Client: The target is a cupin domain protein.

Its sequence: MSHTRIVVSSSQSTTPSERATGTFTGEAWRDGILGRQDGMSVADVHFSPCARTNWHTHEGGQLLFIRSGEGYVGDQHGGSRVVAGDVVWTPPGVRHWHGAAADRCMLHTAVSLLGVEWSDPVSDAEYTQGIEGSTTP

The starting minibinder: MSEPKAEFARFYLYLLVKNYGLDKSRFESLPDFDDTEERLDFLERLGEETERRGAFADPVFAGAFENLVRFLRR

Co-folded model of the target and the binder:
């Protein structure tokens, strides 16, 4: 827990965006906003069309704030379409993925709580099934 | 103008700003991506700026440019 003072991440930061590799399929770029602090971290992730995370879990859950574009979030029950302004909560331990639509970019802010466990890439077949079976929120 | 094409072009420009110090004012107006001449002029200007900034030396960034080019041709 933070015990002594407020932390501010400047909107004027010129820190380079980092390519997300190893746990992403396709072109994705990450901006760190707040490093791990009291079990929480915050990053922006930019997804190019078709790009997505691997399957993963967050020990404390994860909030996504969809800032622009259009994308999908998926779990073992199927996919859900998300658009700018939407908020996604993935509870602790829920295996999930998220990424951009096939013909759109997506930017989301992710607030990740506690540890992360990455697993397999989301295959093209799984991605397509998640999109085609998705419902509009 | 195709909004998904403009969206992707803005994302690439954002990366040039963040990683290579692009002066975004040089690209404030996006072309009509359905007009072939305007699209090609834009890509030529963008490619020249990307090269001038040294970004093509990074294969990952060169790949990002190639992804944009393919998408804009759709």
């Amino acid at each position: 827990m933070s015990h002594t003072r407020i932390v501010v991440s400047s909107s004027q930061s010129t820190t380079p965006s980092e390519r997300a590799t190893g746990t992403f399929t396709g072109e994705a770029w990450r901006d760190g906003i707040l490093g791990r602090q009291d079990g929480m971290s915050v990053a922006d992730v930019h997804f190019s069309p078709c790009a997505r995370t691997n399957w993963h879990t967050h020990e404390g859950g994860q909030l996504l704030f969809i800032r622009s574009g259009e994308g999908y979030v998926g779990d073992q029950h199927g996919g859900s379409r998300v658009v700018a302004g939407d908020v996604v909560w993935t509870p602790p331990g829920v295996r999930h993925w998220h990424g951009a639509a096939a013909d759109r970019c997506m930017l989301h802010t992710a607030v990740s709580l506690l540890g992360v466990e990455w697993s397999d890439p989301v295959s093209d077949a799984e991605y397509t099934q998640g999109i085609e079976g998705s419902t509009t929120p | 103008m195709s909004e998904p094409k403009a969206e992707f072009a803005r994302f690439y420009l954002y990366l040039l700003v963040k990683n290579y110090g692009l002066d975004k004012s040089r690209f404030e107006s996006l072309p009509d991506f359905d007009d072939t001449e305007e699209r090609l002029d834009f890509l030529e200007r963008l490619g020249e700026e990307t090269e001038r900034r040294g970004a093509f030396a990074d294969p990952v960034f060169a790949g990002a440019f190639e992804n944009l080019v393919r998408f804009l041709r759709r």

Consultant: Every structure and binding effect discussed here is predicted by computation, not measured.

Client: The first trial combines p.Phe8Ile and p.Arg74Met. Phe8, in the binder's first helix, rests against target Ser48, Pro49 and Cys105, while its loop residue Arg74 only grazes target Ala102. What happens?

Consultant: The variant is far less likely to bind, by the model, and has no reliable placement on the target. Losing the aromatic ring may matter more than changing a peripheral arginine, but the two effects are not separated.

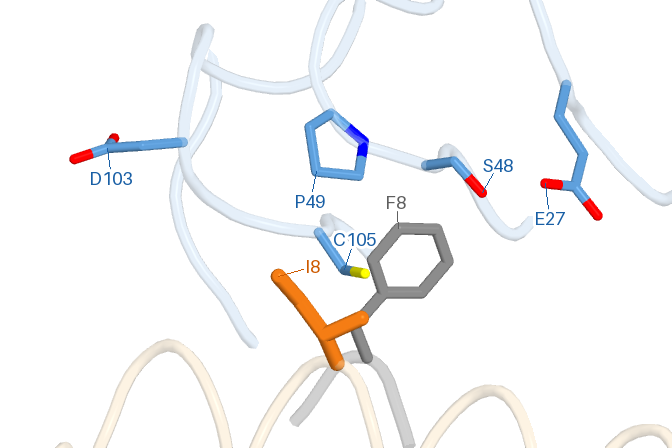
Binder p.Phe8Ile is shown with the old side chain gray, the new one orange, and target residues including Ser48, Pro49 and Cys105 blue. Throughout, dashed lines are the polar contacts of just the one model drawn; some don't hold up in repeat predictions, and the text doesn't count them.

Client: What about p.Glu7Arg with p.Lys18Leu, both in the first helix? Binder Glu7 forms a salt bridge with target Arg104, touches Cys105 and hydrogen-bonds to its backbone. Binder Lys18 hydrogen-bonds to the backbone of target Thr15.

Consultant: That is a large predicted loss, with no trustworthy bound arrangement. Arginine would put a positive charge near target Arg104, and leucine's side chain cannot donate a hydrogen bond, so either replacement could be responsible.

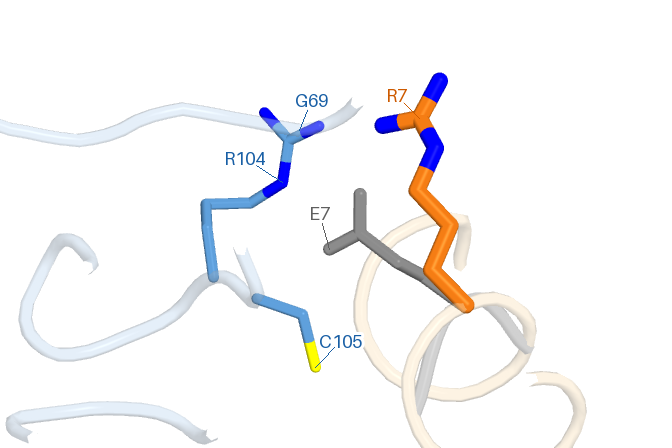
Binder p.Glu7Arg is overlaid on the earlier design's pose, beside target Arg104 and Cys105.

Client: The next trial pairs p.Phe8Tyr with p.Ala64Arg. Binder Phe8 lies against target Ser48, Pro49 and Cys105, and binder Ala64, in the third helix, just brushes target Glu27 and Trp29.

Consultant: Predicted affinity is much lower, and the complex is too uncertain to read contacts from. Tyrosine adds only a hydroxyl, whereas arginine is much bulkier than alanine and might crowd the interface. This pair alone cannot assign the blame.

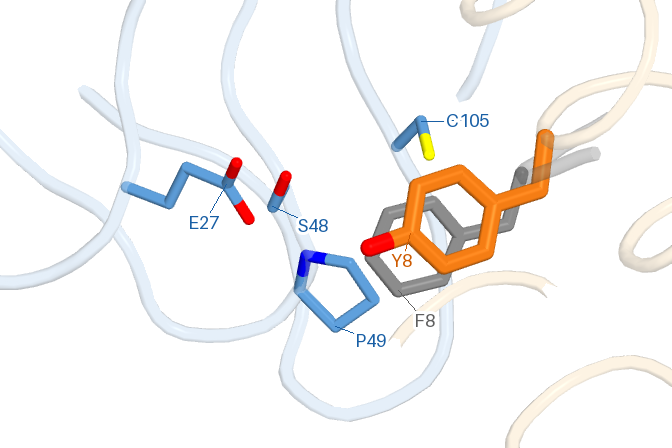
Binder p.Phe8Tyr appears with target Glu27, Ser48, Pro49 and Cys105.

Client: How does p.Phe8Val fare alone, replacing that same ring against target Ser48, Pro49 and Cys105?

Consultant: It is inferior to the starting design by the score. Valine keeps only the contact with target Pro49, which suggests that a short, branched side chain cannot span the surface the ring covers.

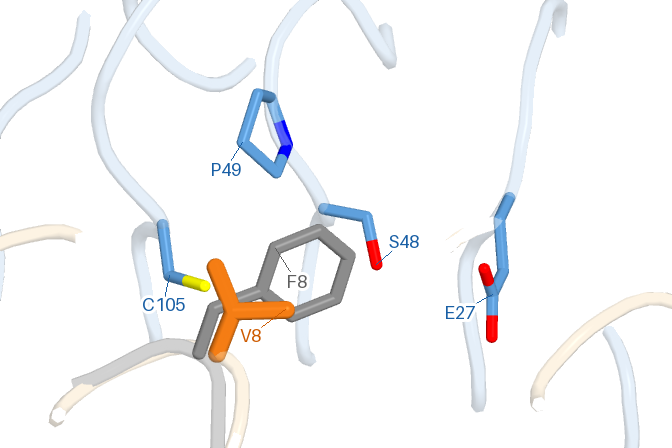
Target Glu27, Ser48, Pro49 and Cys105 are drawn around binder p.Phe8Val.

Client: In the third helix, binder Phe71 leans on target Pro49 and Asp103. What does p.Phe71Leu do?

Consultant: It is predicted to diminish binding sharply, and no dependable complex emerges. Leucine is still hydrophobic, so the ring's reach or flat shape is probably what suits this site.

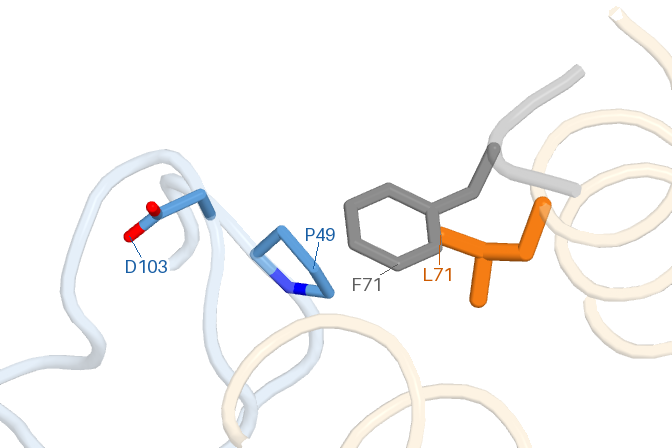
Binder p.Phe71Leu is superimposed on the earlier design's pose, near target Pro49 and Asp103.

Client: And p.Ala64Glu with p.Arg74Pro? Binder Ala64 has only marginal contact with target Glu27 and Trp29, as does binder Arg74 with target Ala102.

Consultant: The pair is far inferior by the score, leaving the binder's position unresolved. The new glutamate may repel target Glu27, or there may be little room beyond alanine, which would also fit the arginine tried there. Proline could contribute too.

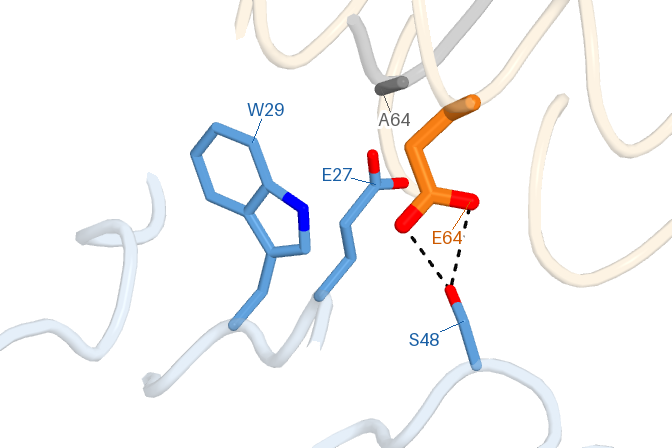
Binder p.Ala64Glu is shown beside target Glu27, Trp29 and Ser48.

Client: Binder Phe11, in the first helix, sits against target Trp29 and His46. What comes of p.Phe11Arg?

Consultant: A large predicted loss. Arginine still touches target His46, and adds a salt bridge to Glu27 and a hydrogen bond to Ser48. Binder Lys18 and Asn19 also gain contacts, but position 11 no longer meets target Trp29. The new polar bonds probably fail to repay the cost of stripping water from a charged group.

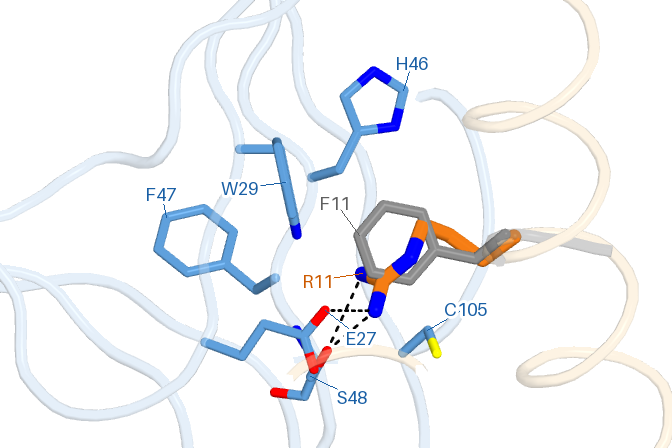
Binder p.Phe11Arg appears among target Glu27, Trp29, His46 and Ser48.

Client: What about p.Val60Trp with p.Arg74Phe? Binder Val60, in the third helix, nestles against target Arg19 and Trp29, while binder Arg74 hardly reaches target Ala102.

Consultant: By the model, this design is much less likely to bind, and it finds no convincing placement. Tryptophan may be too large for the space valine fills, though the accompanying replacement clouds that reading.

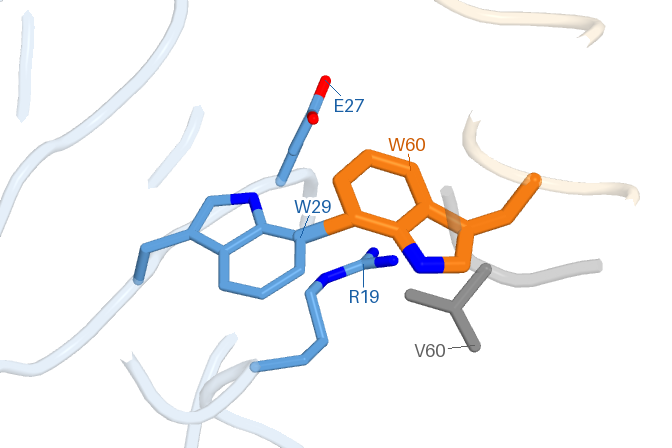
Target Arg19, Glu27 and Trp29 are drawn with binder p.Val60Trp.

Client: Next is p.Glu7Asp. The binder's glutamate pairs with target Arg104 and meets Cys105 through both packing and a backbone hydrogen bond.

Consultant: Predicted affinity is far lower, so the starting sequence remains the best design so far. Aspartate preserves the salt bridge but loses both interactions with target Cys105. It is one methylene shorter, which suggests that reach matters here as well as charge.

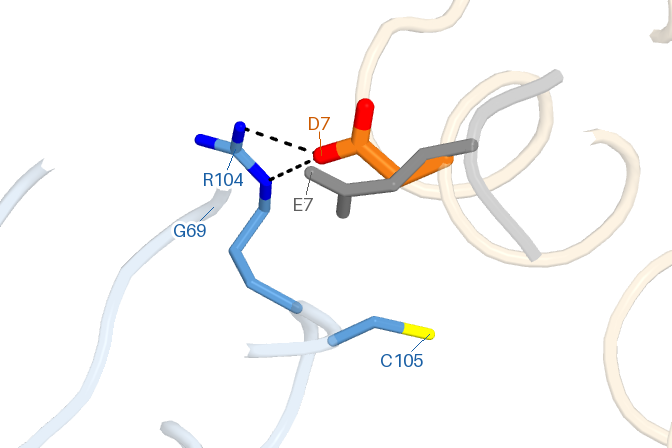
Binder p.Glu7Asp is shown with target Gly69, Arg104 and Cys105.

Client: Binder Tyr14, in the first helix, hydrogen-bonds to target Asp31 and rests on His46. How does p.Tyr14His do?

Consultant: It is predicted to boost binding and is carried forward in the best design so far. Histidine keeps both interactions. Elsewhere, binder Glu7 loses its contacts with target Cys105, and binder Phe61 parts from target Trp29. The smaller ring may fit more comfortably, but the contacts do not explain the gain.

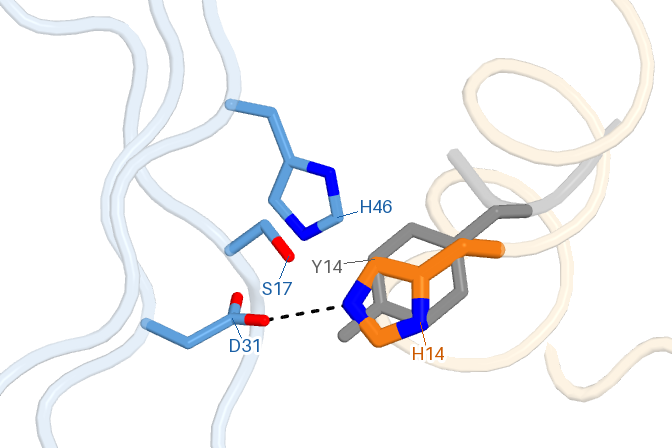
Binder p.Tyr14His appears beside target Ser17, Asp31 and His46.

Client: On that background come p.Phe8Tyr and p.Phe11Leu. Binder Phe8 covers target Ser48, Pro49 and Cys105, and binder Phe11 touches target Trp29 and His46.

Consultant: The pair is superior by the score, and both replacements join His14 in the best design so far. Binder Tyr8 keeps the ring's contacts and adds hydrogen bonds to target Glu27 and Ser48. Binder Leu11 touches only target His46, and binder Glu7 regains its hold on target Cys105. The hydroxyl plausibly satisfies polar partners at the ring's edge, though neither replacement can be credited alone. Tyrosine's earlier poor showing may therefore reflect its partner, p.Ala64Arg, or different neighbours at binder positions 11 and 14.

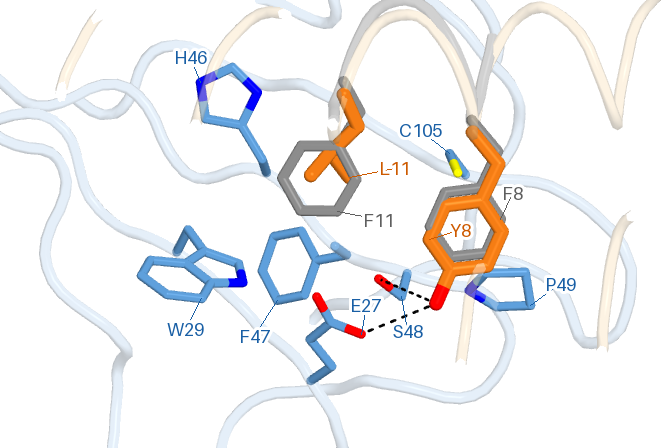
Binder p.Phe8Tyr and p.Phe11Leu are shown with target Glu27, Trp29, His46, Ser48, Pro49 and Cys105.

Client: What does p.Phe71Glu do, where the binder's ring lies against target Pro49 and Asp103?

Consultant: It gives a predicted loss. Glutamate makes no lasting target contact, and packing against target Arg104 shifts from binder Pro4 to Glu3 and Glu7. As with leucine, removing the ring is a likely cost, and target Asp103 may also repel the acid. The backgrounds differ, so these trials do not rank glutamate against leucine.

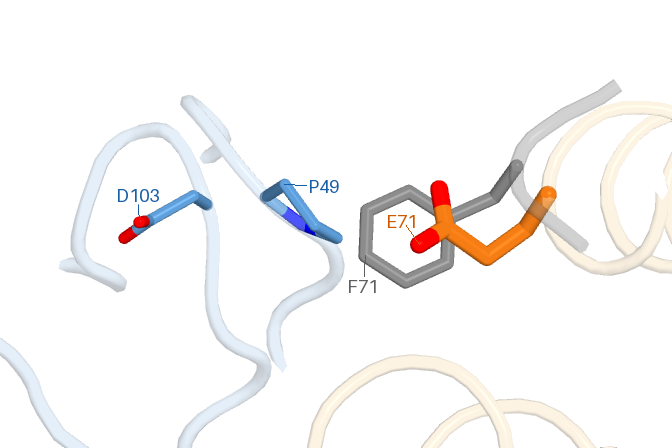
Target Pro49 and Asp103 are drawn beside binder p.Phe71Glu.

Client: Binder Leu15, in the first helix, presses against target Trp29. What happens with p.Leu15His?

Consultant: Predicted affinity is much lower. Histidine touches target Trp29 and His46 and hydrogen-bonds to Ser17. However, binder His14 loses a hydrogen bond to target His46 that it has in the best design so far. A polar ring seems to suit the tryptophan surface less well than leucine, and may disturb its neighbour.

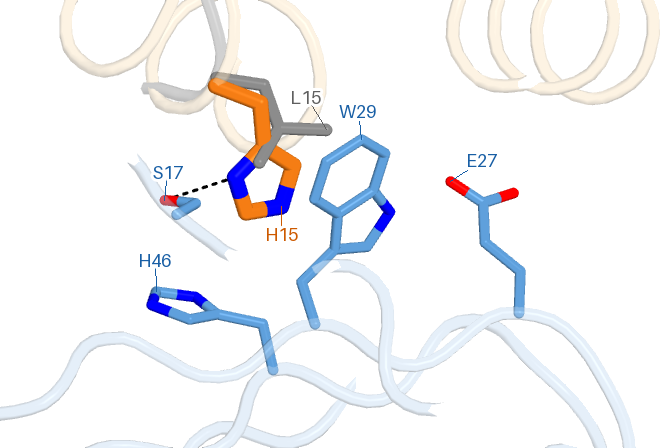
Binder p.Leu15His appears with target Ser17, Trp29 and His46.

Client: Consider p.Tyr8Ala with p.Leu11Arg. Binder Tyr8 hydrogen-bonds to target Glu27 and Ser48 while covering Ser48, Pro49 and Cys105, and binder Leu11 contacts target His46.

Consultant: Together they are predicted to diminish binding greatly, with no credible bound structure. Alanine removes both ring and hydroxyl, and arginine brings charge back to position 11. Earlier single replacements give grounds to suspect both.

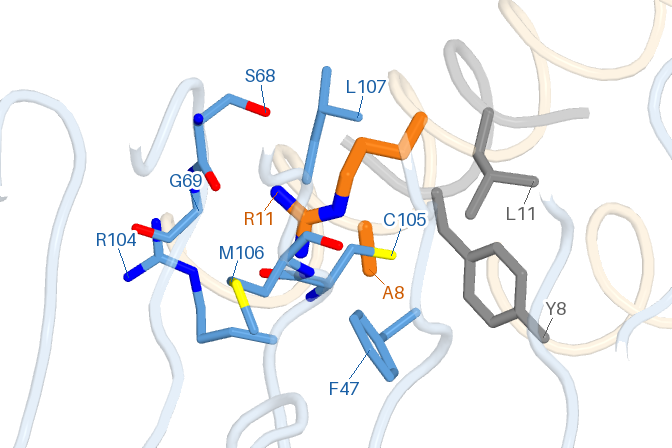
Binder p.Tyr8Ala and p.Leu11Arg are overlaid on the earlier design's pose, with target residues including Phe47, Arg104 and Cys105.

Client: How about p.His14Arg? Binder His14 hydrogen-bonds to target Asp31 and His46, and also rests against the latter.

Consultant: The variant is less likely to bind, by the model. Arginine forms a salt bridge with target Asp31, hydrogen-bonds to Ser17 and His46, and still lies against His46. Binder Lys18 also pairs with target Asp31, giving up its bond to the backbone of target Ser13. That rearrangement, or the cost of immobilizing a long side chain, may outweigh the added bonds.

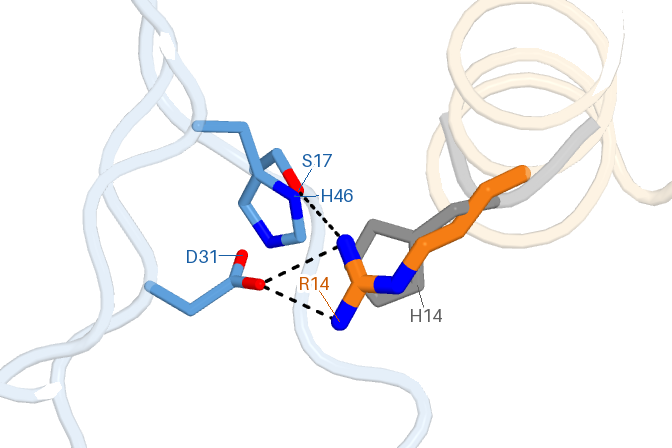
Target Ser17, Asp31 and His46 are shown around binder p.His14Arg.

Client: Another trial joins p.His14Tyr to p.Leu15Met. Binder His14 engages target Asp31 and His46, and binder Leu15 sits on target Trp29.

Consultant: This is inferior by the score to the best design so far. Tyrosine keeps the bond to target Asp31 and touches His46 without hydrogen-bonding to it, while methionine spreads across target Ser17, Trp29 and His46. Binder Tyr8 and Lys18 lose their hydrogen bonds to target Ser48 and Ser13, respectively. The result fits the earlier preference for histidine, although methionine's share is unknown.

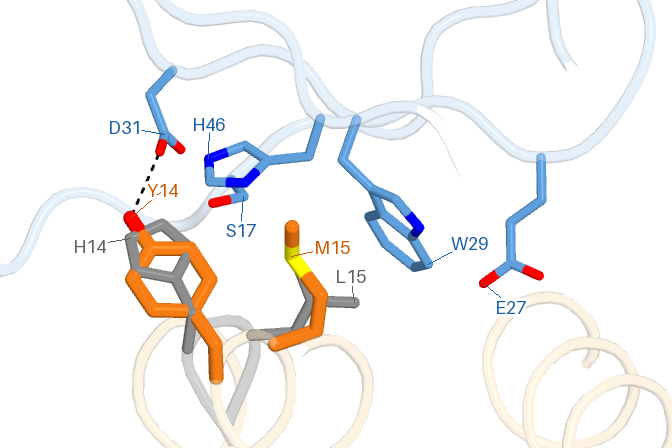
Binder p.His14Tyr and p.Leu15Met appear with target Ser17, Trp29, Asp31 and His46.

Client: What follows from p.Leu11Glu, where the binder's leucine meets target His46?

Consultant: A large predicted loss, and the binder has no well-defined position on the target. Since both glutamate and arginine fare badly here, the site probably favors a nonpolar side chain over either charge.

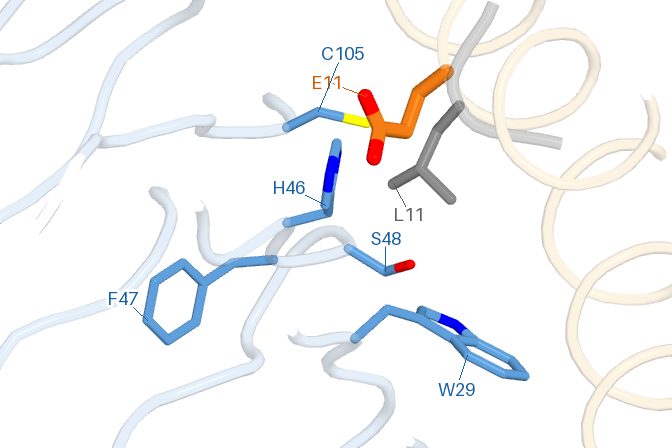
Binder p.Leu11Glu is drawn among target Trp29, His46 and Ser48.

Client: And p.Leu15Asn with p.Lys18Ala? Binder Leu15 contacts target Trp29, and binder Lys18 hydrogen-bonds to the target backbone at Ser13 and Thr15.

Consultant: Binding is far less likely, by the model, and no reliable contacts can be described. Asparagine offers the tryptophan little hydrophobic surface, and alanine cannot make lysine's hydrogen bonds. Either loss, or both, could account for the outcome.

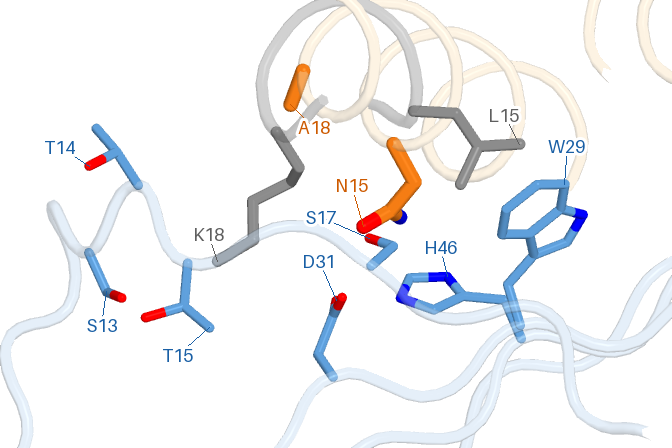
Binder p.Leu15Asn and p.Lys18Ala are superimposed on the earlier design's pose, with target residues including Ser13, Thr15 and Trp29.

Client: Which design comes out best overall?

Consultant: The one carrying p.Phe8Tyr, p.Phe11Leu and p.Tyr14His. It is far superior to the starting design by the score, and its interface is predicted with confidence.

Its sequence: MSEPKAEYARLYLHLLVKNYGLDKSRFESLPDFDDTEERLDFLERLGEETERRGAFADPVFAGAFENLVRFLRR

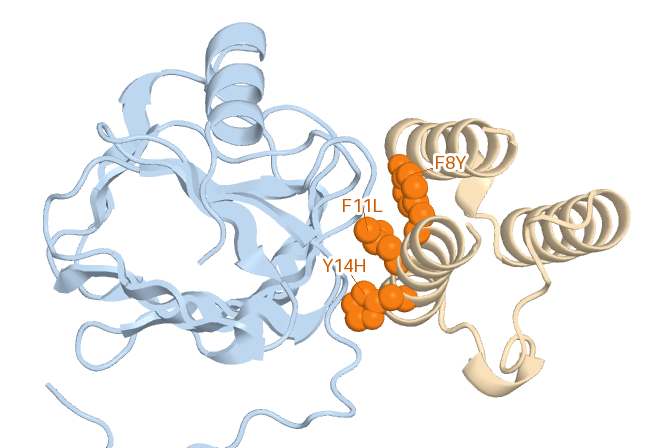
The whole final complex shows the target in pale blue and the binder in pale orange, with side chains that differ from the start as orange spheres.

Client: So what does this target want from a binder?

Consultant: The predictions favor an interface carried mainly by the binder's first helix. Position 7 suits glutamate, long enough to reach both target Arg104 and Cys105. Position 8 suits an aromatic ring over target Ser48, Pro49 and Cys105, with the best result from tyrosine paired with leucine at 11. Positions 11 and 15 favor nonpolar side chains against target His46 and Trp29. At 14, histidine beats tyrosine and arginine beside target Asp31 and His46. Lysine at 18 bonds to the target backbone, though it is never replaced alone.

In the third helix, the predictions favor keeping phenylalanine at 71 against target Pro49 and Asp103 and, less certainly, small residues at 60 and 64. They argue against shortening position 7, removing the rings at 8 or 71, placing a charge at 11, or making 15 polar. Extra hydrogen bonds and salt bridges are not enough in themselves, since several variants gain them while predicted affinity falls.